Designing a minibinder for a VapC family toxin

How can a small helical protein cover greasy side chains while satisfying the charged and polar groups scattered among them? That is the problem posed by this largely helical site on a type II toxin-antitoxin system VapC family toxin from Xanthobacter.

Target sequence: MIAYVTGTAIAEILADGPEALDLTTAIEAAKKVFTSSAAIYQAATILMDRHGLDAKMAMHGAESFARLAGIKVLPTTDQVYFDALTAREQQRRPGSNEPPDENALLDMAMCQQFRFPPRLLTAEGSASVR

Starting binder, 73 residues: MSEEVVNELLDFVEEKVKNSKSISLKIEAIRALMRIIISLIKEGKDKEEDEEFVEITKDKLKEEIIEVLKKYS

The two are predicted to dock like this:
């Protein structure tokens, strides 16, 4: 099984949140685990915003985590950004004022780069209930 | 506590676990360090720059990381 780990999952594990153990177990069980530079950035912003780390520490902590866990950090290419923008446009609904979930769009675009879809490891759990 | 001290502690963690085949141990080591750093920030002690205080705190953090690693051996 191939897995893709999001920035929210990385931050959850590093900050010892309620889903940290389950996410760690899933990472250990996967044959190969990937993330992206965009996900590392997102994890750093969460550590900064929710836990008060400065930018250098947050970035170094997220990068060290990926390195120690054997997670391959894929580049977030121009094509990924364009695919996320395309999905953003296609998801727009007439009359909706709800702002787009930019990080979810990038996560989805990253997963679409794979020949076969990876298992998505994210910290919001069932947060997609609506 | 400065970014250089944090980087030194991250290097310490990596050196202690680099030869382990256990991904769980490696993850637990960095989580232990991060948990302590987050706690210091919450208490407002991360900005202390007194050289003696910083050195004692760094040694204490290294000892706590070693104690965590003993639980996995």
């Amino acid at each position: 099984m191939i897995a893709y780990v999001t920035g929210t999952a990385i931050a959850e594990i590093l900050a010892d949140g309620p889903e940290a153990l389950d996410l760690t177990t899933a990472i250990e069980a996967a044959k190969k685990v990937f993330t992206s530079s965009a996900a590392i950035y997102q994890a750093a912003t969460i550590l900064m915003d929710r836990h008060g780390l400065d930018a250098k520490m947050a970035m170094h902590g997220a990068e060290s985590f990926a390195r120690l866990a054997g997670i391959k950090v894929l580049p977030t290419t121009d094509q990924v950004y364009f695919d996320a923008l395309t999905a953003r446009e296609q998801q727009r609904r007439p009359g909706s004022n709800e702002p787009p979930d930019e990080n979810a769009l990038l996560d989805m675009a990253m997963c679409q780069q794979f020949r076969f879809p990876p298992r998505l490891l994210t910290a919001e759990g069932s947060a997609s209930v609506r | 506590m400065s970014e250089e001290v944090v980087n030194e502690l991250l290097d310490f963690v990596e050196e202690k676990v680099k030869n382990s085949k256990s991904i769980s141990l490696k993850i637990e080591a960095i989580r232990a360090l991060m948990r302590i750093i987050i706690s210091l920030i919450k208490e407002g002690k991360d900005k202390e720059e007194d050289e003696e205080f910083v050195e004692i705190t760094k040694d204490k953090l290294k000892e706590e990381i070693i104690e965590v690693l003993k639980k996995y051996s």

Every structure and binding effect described here is predicted by computation, not measured. Each mutant is compared with the baseline, the best design so far. Swaps are always in the binder, and the residues they contact are the target's.

1. Problem: Ile27 rests on target Thr24, Phe65 and Ala69, and Ile30 on Leu14, Ser64, Phe65 and Leu68. What do Ile27→Leu and Ile30→Tyr do? Solution: The mutant scores far below the baseline. Leu27 keeps the same partners, while Tyr30 trades Phe65 for Gly61, so the ring may fit poorly here.

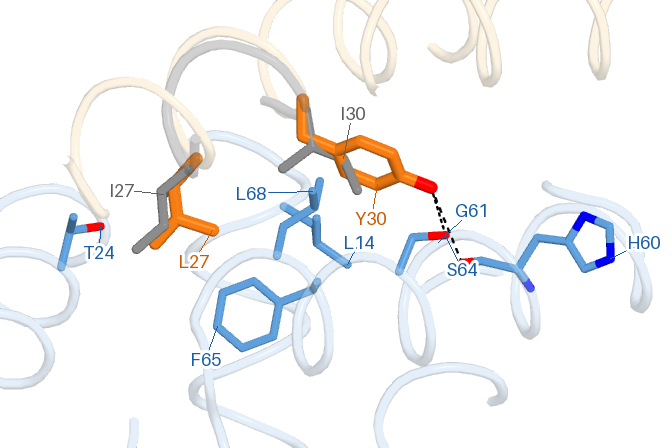
Ile30→Tyr and Ile27→Leu near target Leu14, Thr24 and Phe65, with old side chains gray, new ones orange and target residues blue. In every panel, a dashed line is a polar contact in that particular model; the text follows the consensus of the predictions, so the two can differ.

2. Problem: Glu3 touches target Lys56, Ile23 touches Ala69, and Ile38 touches Ala15 and His51. How do Glu3→Ser, Ile23→Val and Ile38→Ala fare? Solution: They are far inferior by the score. Val23 adds contact with target Glu28, but Ser3 only grazes Lys56 and Ala38 loses its partners. The shorter side chains probably cover too little.

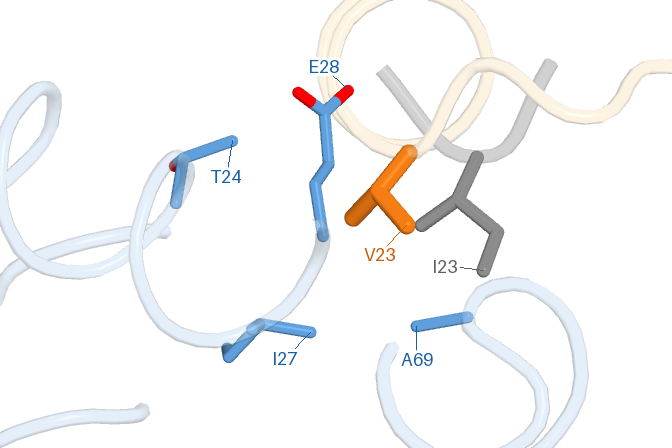
Ile23→Val near target Glu28 and Ala69.

3. Problem: Glu3 meets target Lys56, Ser24 hydrogen-bonds to Glu28, and Lys26 lies against Leu68. What follows from Glu3→Asn, Ser24→Thr and Lys26→Phe? Solution: This mutant scores far below the baseline. No reliable complex is predicted, leaving no contacts to explain why.

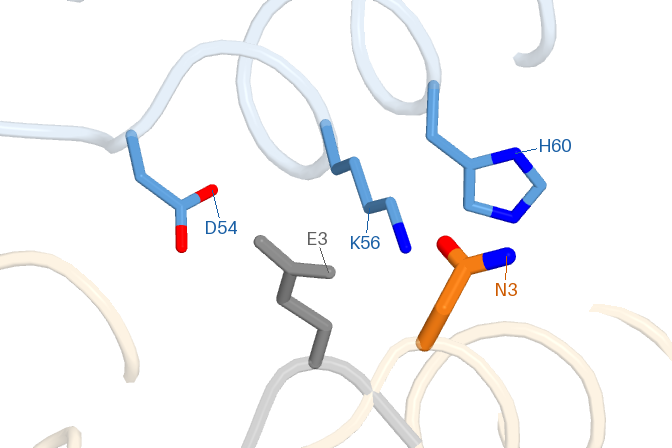
Glu3→Asn near target Lys56 and His60.

4. Problem: Glu3 contacts target Lys56, Ile27 contacts Thr24, Phe65 and Ala69, and Ile41 contacts Gly52 and Leu53. What about Glu3→Leu, Ile27→Lys and Ile41→Met? Solution: By the score they are far inferior, and the binder's placement is uncertain. Burying lysine's charge beside target Phe65 is one plausible cost.

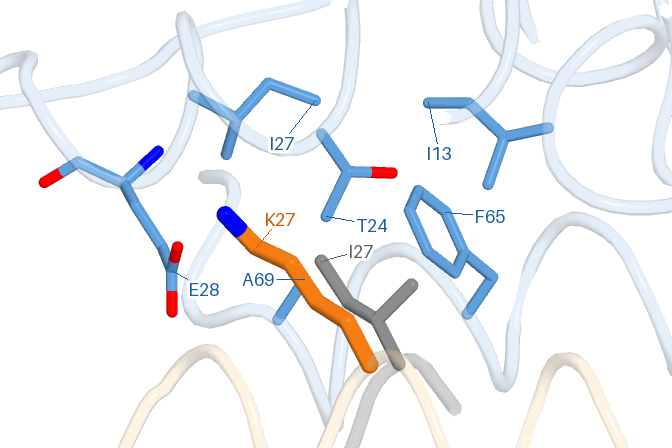
Ile27→Lys near target Thr24, Phe65 and Ala69.

5. Problem: Ser24 hydrogen-bonds to target Glu28, and Ile41 leans on Gly52 and Leu53. Do Ser24→Asn and Ile41→Val matter? Solution: The mutant scores about level with the baseline, which stays. Asn24 only brushes the target and Val41 keeps just Gly52, suggesting that the lost contacts contribute little.

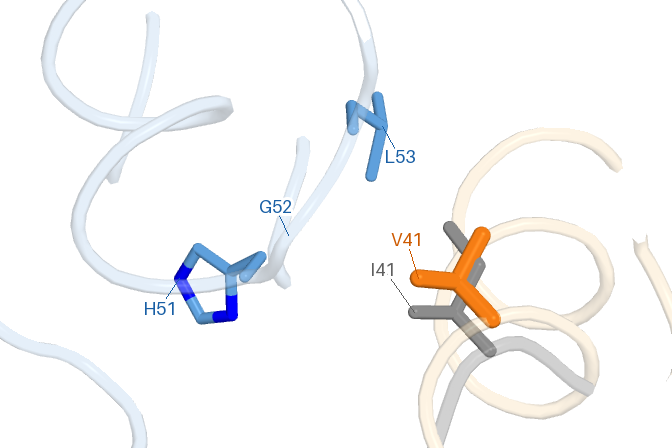
Ile41→Val near target Gly52 and Leu53.

6. Problem: Met34 touches target Leu14, and Ile38 touches Ala15 and His51. What comes of Met34→Phe with Ile38→Gln? Solution: The pair scores far above the baseline and replaces it. Phe34 reaches Leu14, Leu47, Leu53, Met57 and Gly61, while Gln38 hydrogen-bonds to His51. The ring seems to fill a greasy hollow and the amide to suit its polar rim, though their shares cannot be separated.

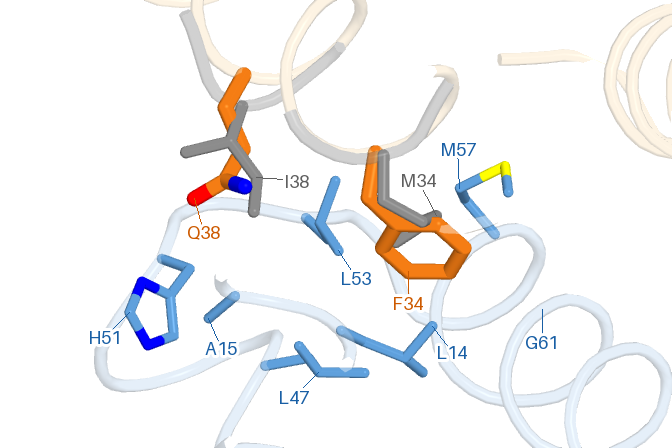
Met34→Phe and Ile38→Gln near target Leu14, His51, Leu53 and Met57.

7. Problem: Glu14 hydrogen-bonds to target Ser64, forms a salt bridge with Arg67 and touches Leu68, while Ile41 skims Gly52 and Leu53. How does Glu14→Ala with Ile41→Val compare? Solution: It is far inferior by the score, with no dependable pose. Val41 was tolerated earlier, so suspicion falls on the shortening at 14.

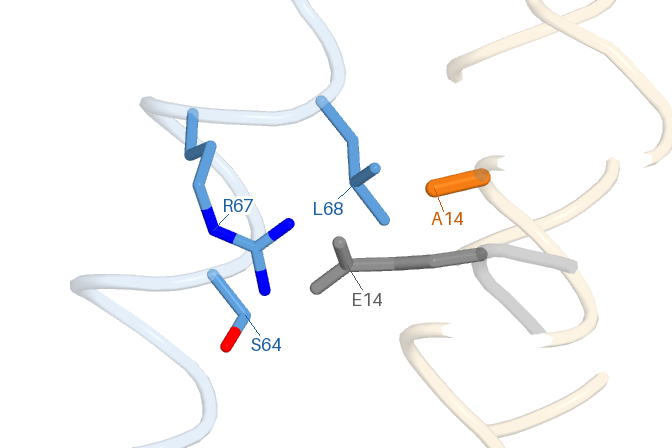
Glu14→Ala near target Ser64, Arg67 and Leu68.

8. Problem: Val13 grazes target Leu68, and Ile27 sits against Thr24, Phe65 and Ala69. What happens with Val13→Thr and Ile27→Glu? Solution: The result scores far below the baseline and cannot be placed confidently. A carboxylate probably suits this mostly nonpolar patch poorly, although Thr13 may contribute.

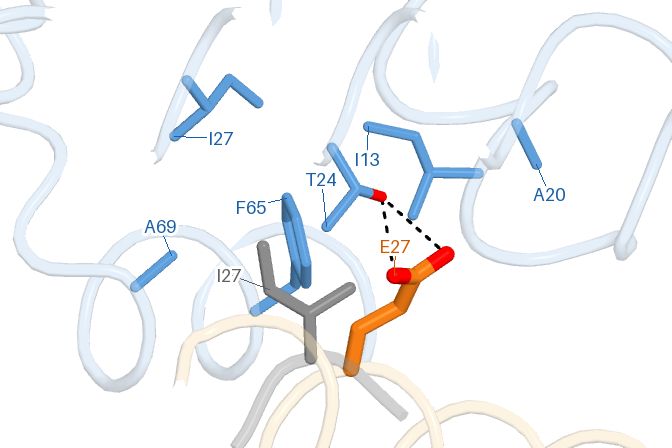
Ile27→Glu near target Thr24, Phe65 and Ala69.

9. Problem: Met1 contacts target Asp54 and Met57, Glu3 contacts Lys56 and His60, and Phe34 occupies the hollow by Leu14 and Leu53. What do Met1→Arg, Glu3→Trp and Phe34→Asp bring? Solution: The score marks them as far inferior, and no trustworthy pose emerges. Putting charge in the greasy hollow is a likely cause.

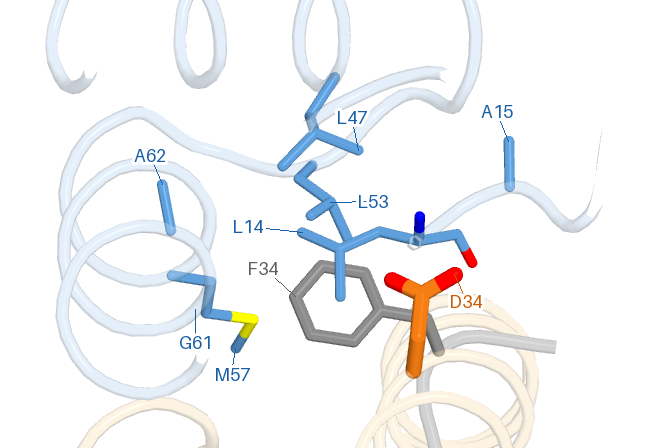
Phe34→Asp near target Leu14, Leu47, Leu53 and Met57.

10. Problem: Leu10 lies on target Met57, His60, Gly61 and Ser64, Ile23 touches Ala69, and Glu49 has no steady partner. How do Leu10→Phe, Ile23→Leu and Glu49→Ser fare? Solution: The mutant is superior by the score and becomes the baseline. Phe10 keeps the same partners, Leu23 adds target Thr24, Ile27 and Glu28, and Ser49 stays clear. Fuller nonpolar coverage may explain the gain.

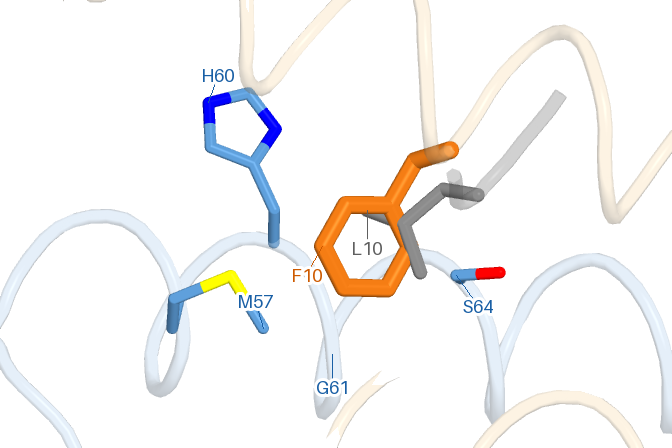
Leu10→Phe near target Met57, His60, Gly61 and Ser64.

11. Problem: Glu14 engages target Ser64, Arg67 and Leu68, while Gln38 hydrogen-bonds to the His51 backbone and touches Leu53. What of Glu14→Lys with Gln38→Leu? Solution: Together they score far below the baseline. Lys14 hardly reaches Leu68 and may be repelled by Arg67. Leu38 touches Ala15, His51 and Leu53, but its side chain cannot hydrogen-bond.

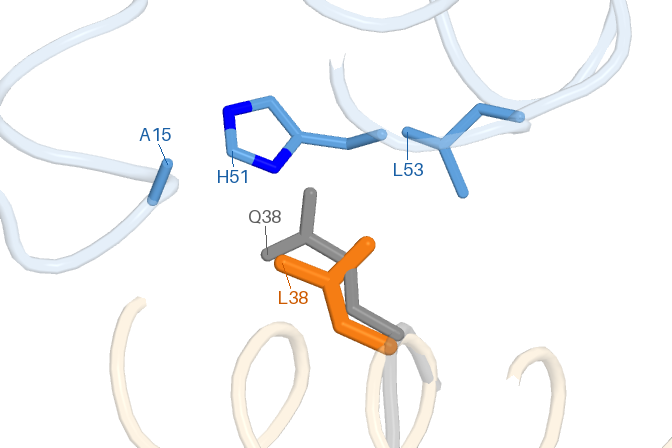
Gln38→Leu near target Ala15, His51 and Leu53, with the old binder laid onto the new pose.

12. Problem: Leu23 covers target Thr24, Ile27, Glu28 and Ala69, and Gln38 meets His51 and Leu53. What results from Leu23→Phe and Gln38→Trp? Solution: This pair is far inferior by the score. Phe23 keeps its partners, and Trp38 retains the hydrogen bond while adding Leu14, Ala15 and Leu47. The contacts do not clearly explain the drop, though the bulk may shift the binder.

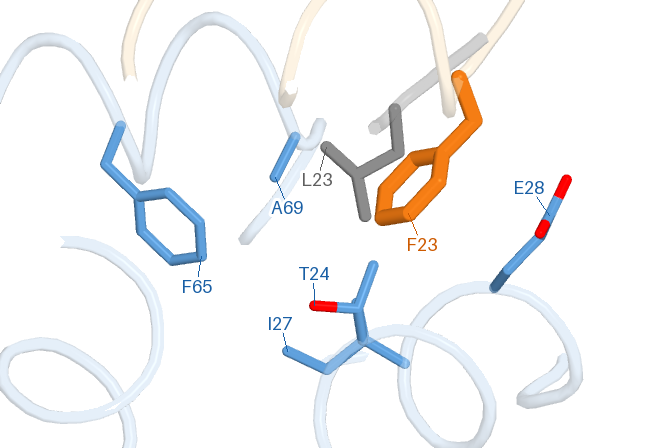
Leu23→Phe near target Thr24, Ile27, Glu28 and Ala69.

13. Problem: Glu14 spans target Ser64, Arg67 and Leu68, and Leu33 brushes Met57. Where do Glu14→Gly and Leu33→Phe lead? Solution: They score below the baseline. Phe33 settles on Met57, but Gly14 keeps only a faint touch on Leu68. Glycine may also loosen the binder's first helix.

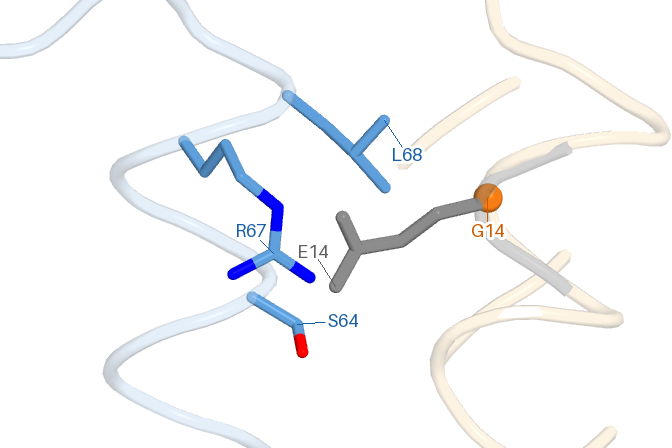
Glu14→Gly near target Ser64, Arg67 and Leu68.

14. Problem: Glu14 has those same partners, and Lys18 skims target Leu68. What is the effect of Glu14→Gln and Lys18→Ala? Solution: The score is about unchanged, and the baseline stays. Ala18 still skims Leu68, while Gln14 rests on it without the salt bridge or hydrogen bond. Reaching Leu68 may therefore matter more than negative charge.

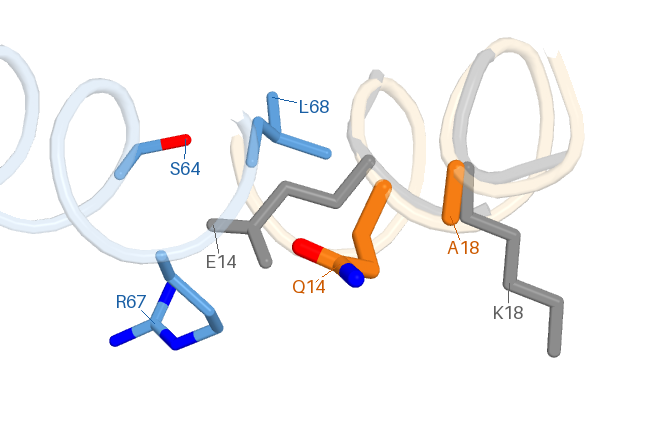
Glu14→Gln and Lys18→Ala near target Ser64, Arg67 and Leu68.

15. Problem: Met1 and Ile37 touch target Met57, and Glu14 contacts Ser64, Arg67 and Leu68. How do Met1→Tyr, Glu14→Asp and Ile37→Arg compare? Solution: The mutant scores far below the baseline. Tyr1 and Arg37 gain polar bonds to Asp54, and Asp14 keeps Ser64 and Arg67 but loses Leu68. Reach again seems important, though any of these swaps could be responsible.

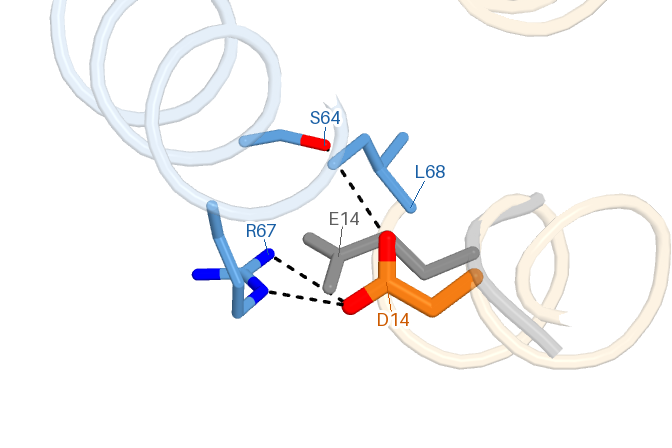
Glu14→Asp near target Ser64, Arg67 and Leu68.

16. Problem: Glu3 contacts target Lys56 and His60, and Ile27 nestles against Ile13, Thr24 and Phe65. What do Glu3→Arg and Ile27→Pro do? Solution: By the score this mutant is far inferior, and its pose is unresolved. Proline may disrupt the binder's second helix, and arginine may repel target Lys56.

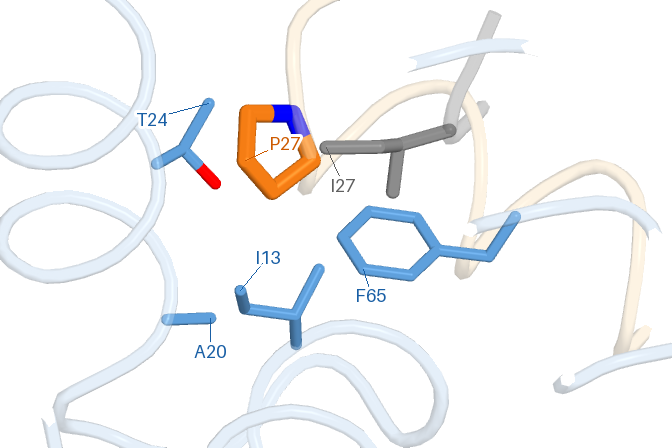
Ile27→Pro near target Ile13, Thr24 and Phe65, with the mutant laid onto the earlier design's pose.

17. Problem: Val6 touches target Lys56, Met57 and His60; Phe10 touches Met57, His60, Gly61 and Ser64; Phe34 touches Leu53, Met57 and Gly61. What about Val6→Tyr, Phe10→Gln and Phe34→Tyr? Solution: They score far below the baseline. Tyr6 hydrogen-bonds to Asp54 and Gln10 to Ser64, but Gln10 loses Met57 and Gly61, and Tyr34 loses Leu53. The new bonds apparently cannot repay the lost packing.

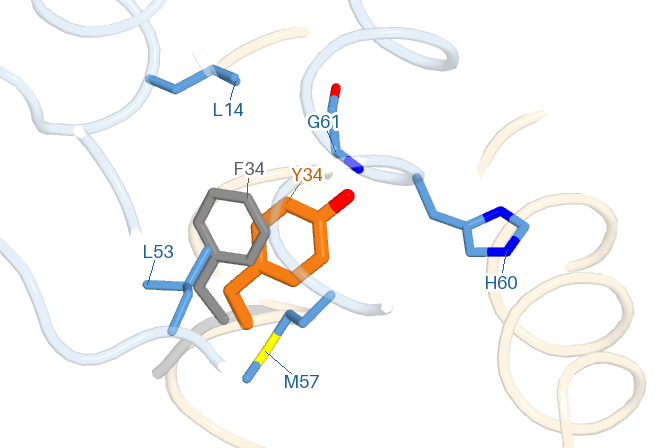
Phe34→Tyr near target Leu53, Met57 and Gly61.

18. Problem: Neither Glu28 nor Glu63 of the binder steadily touches the target. What comes of Glu28→Asp and Glu63→Pro? Solution: The mutant scores above the baseline and takes its place. Both positions remain off the interface, and binder Leu33 now rests on target Met57. These contacts leave the gain largely unexplained.

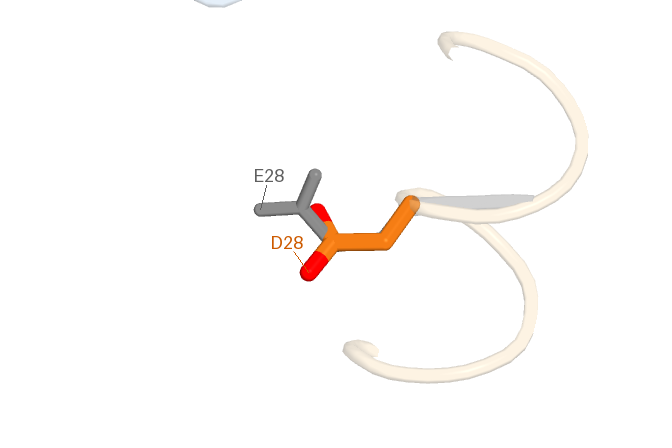
Glu28→Asp, with no target residue close enough to be drawn.

19. Problem: Ile30 lies against target Leu14, Ser64, Phe65 and Leu68, and Leu33 against Met57. How do Ile30→Leu and Leu33→Asp fare? Solution: They are inferior by the score. Leu30 keeps its partners, but Asp33 lets go of Met57, as does binder Phe10. Uncovering that methionine is a plausible cost.

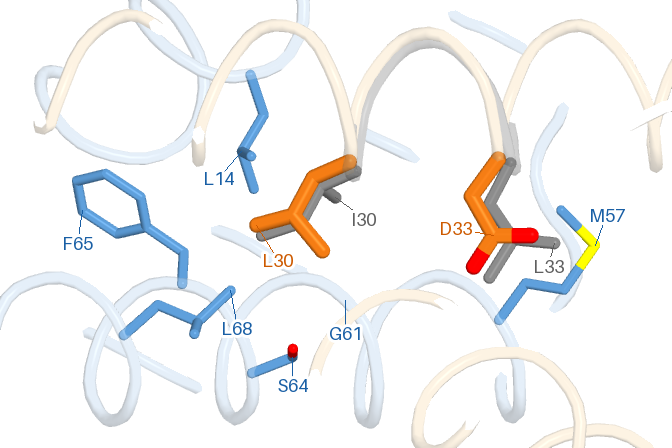
Ile30→Leu and Leu33→Asp near target Leu14, Met57 and Phe65.

The best design is mutant 18, which carries the swaps of mutants 6 and 10 along with its own. It scores far above the start, with a confidently predicted interface.

Final sequence: MSEEVVNELFDFVEEKVKNSKSLSLKIDAIRALFRIIQSLIKEGKDKESDEEFVEITKDKLKPEIIEVLKKYS

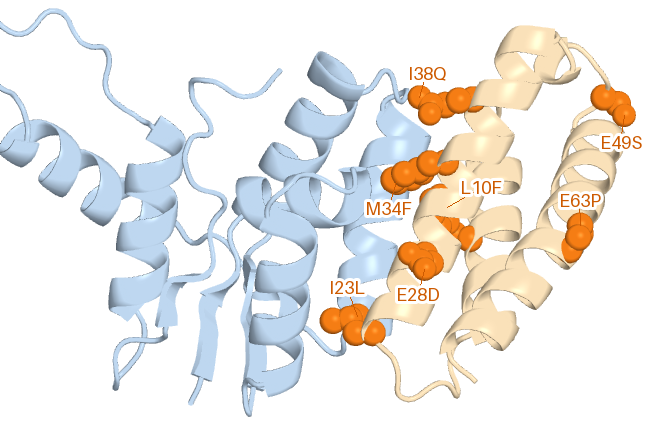
The final complex, with the target pale blue, the binder pale orange and side chains that differ from the start as orange spheres.

What does this target want from a binder? The predictions favor a nonpolar core across two helices, with Phe10 and Phe34 over target Met57 and Gly61, supported by Val6, Leu33 and Ile37. Binder Ile27 and Ile30 cover target Phe65, and Leu23 extends the patch to Ala69.

At the rim, they favor binder Gln38 by the target's His51 backbone, Glu3 by Lys56 and His60, and Arg31 by Asp16. Position 14 seems to need a long side chain that lies on target Leu68, either glutamate or glutamine.

They disfavor charge at binder positions 27, 33 and 34, proline at 27, polar replacements for either phenylalanine, short or positive residues at 14, and bulkier rings at 23, 30 and 38. Because swaps always came in groups, each preference remains an inference.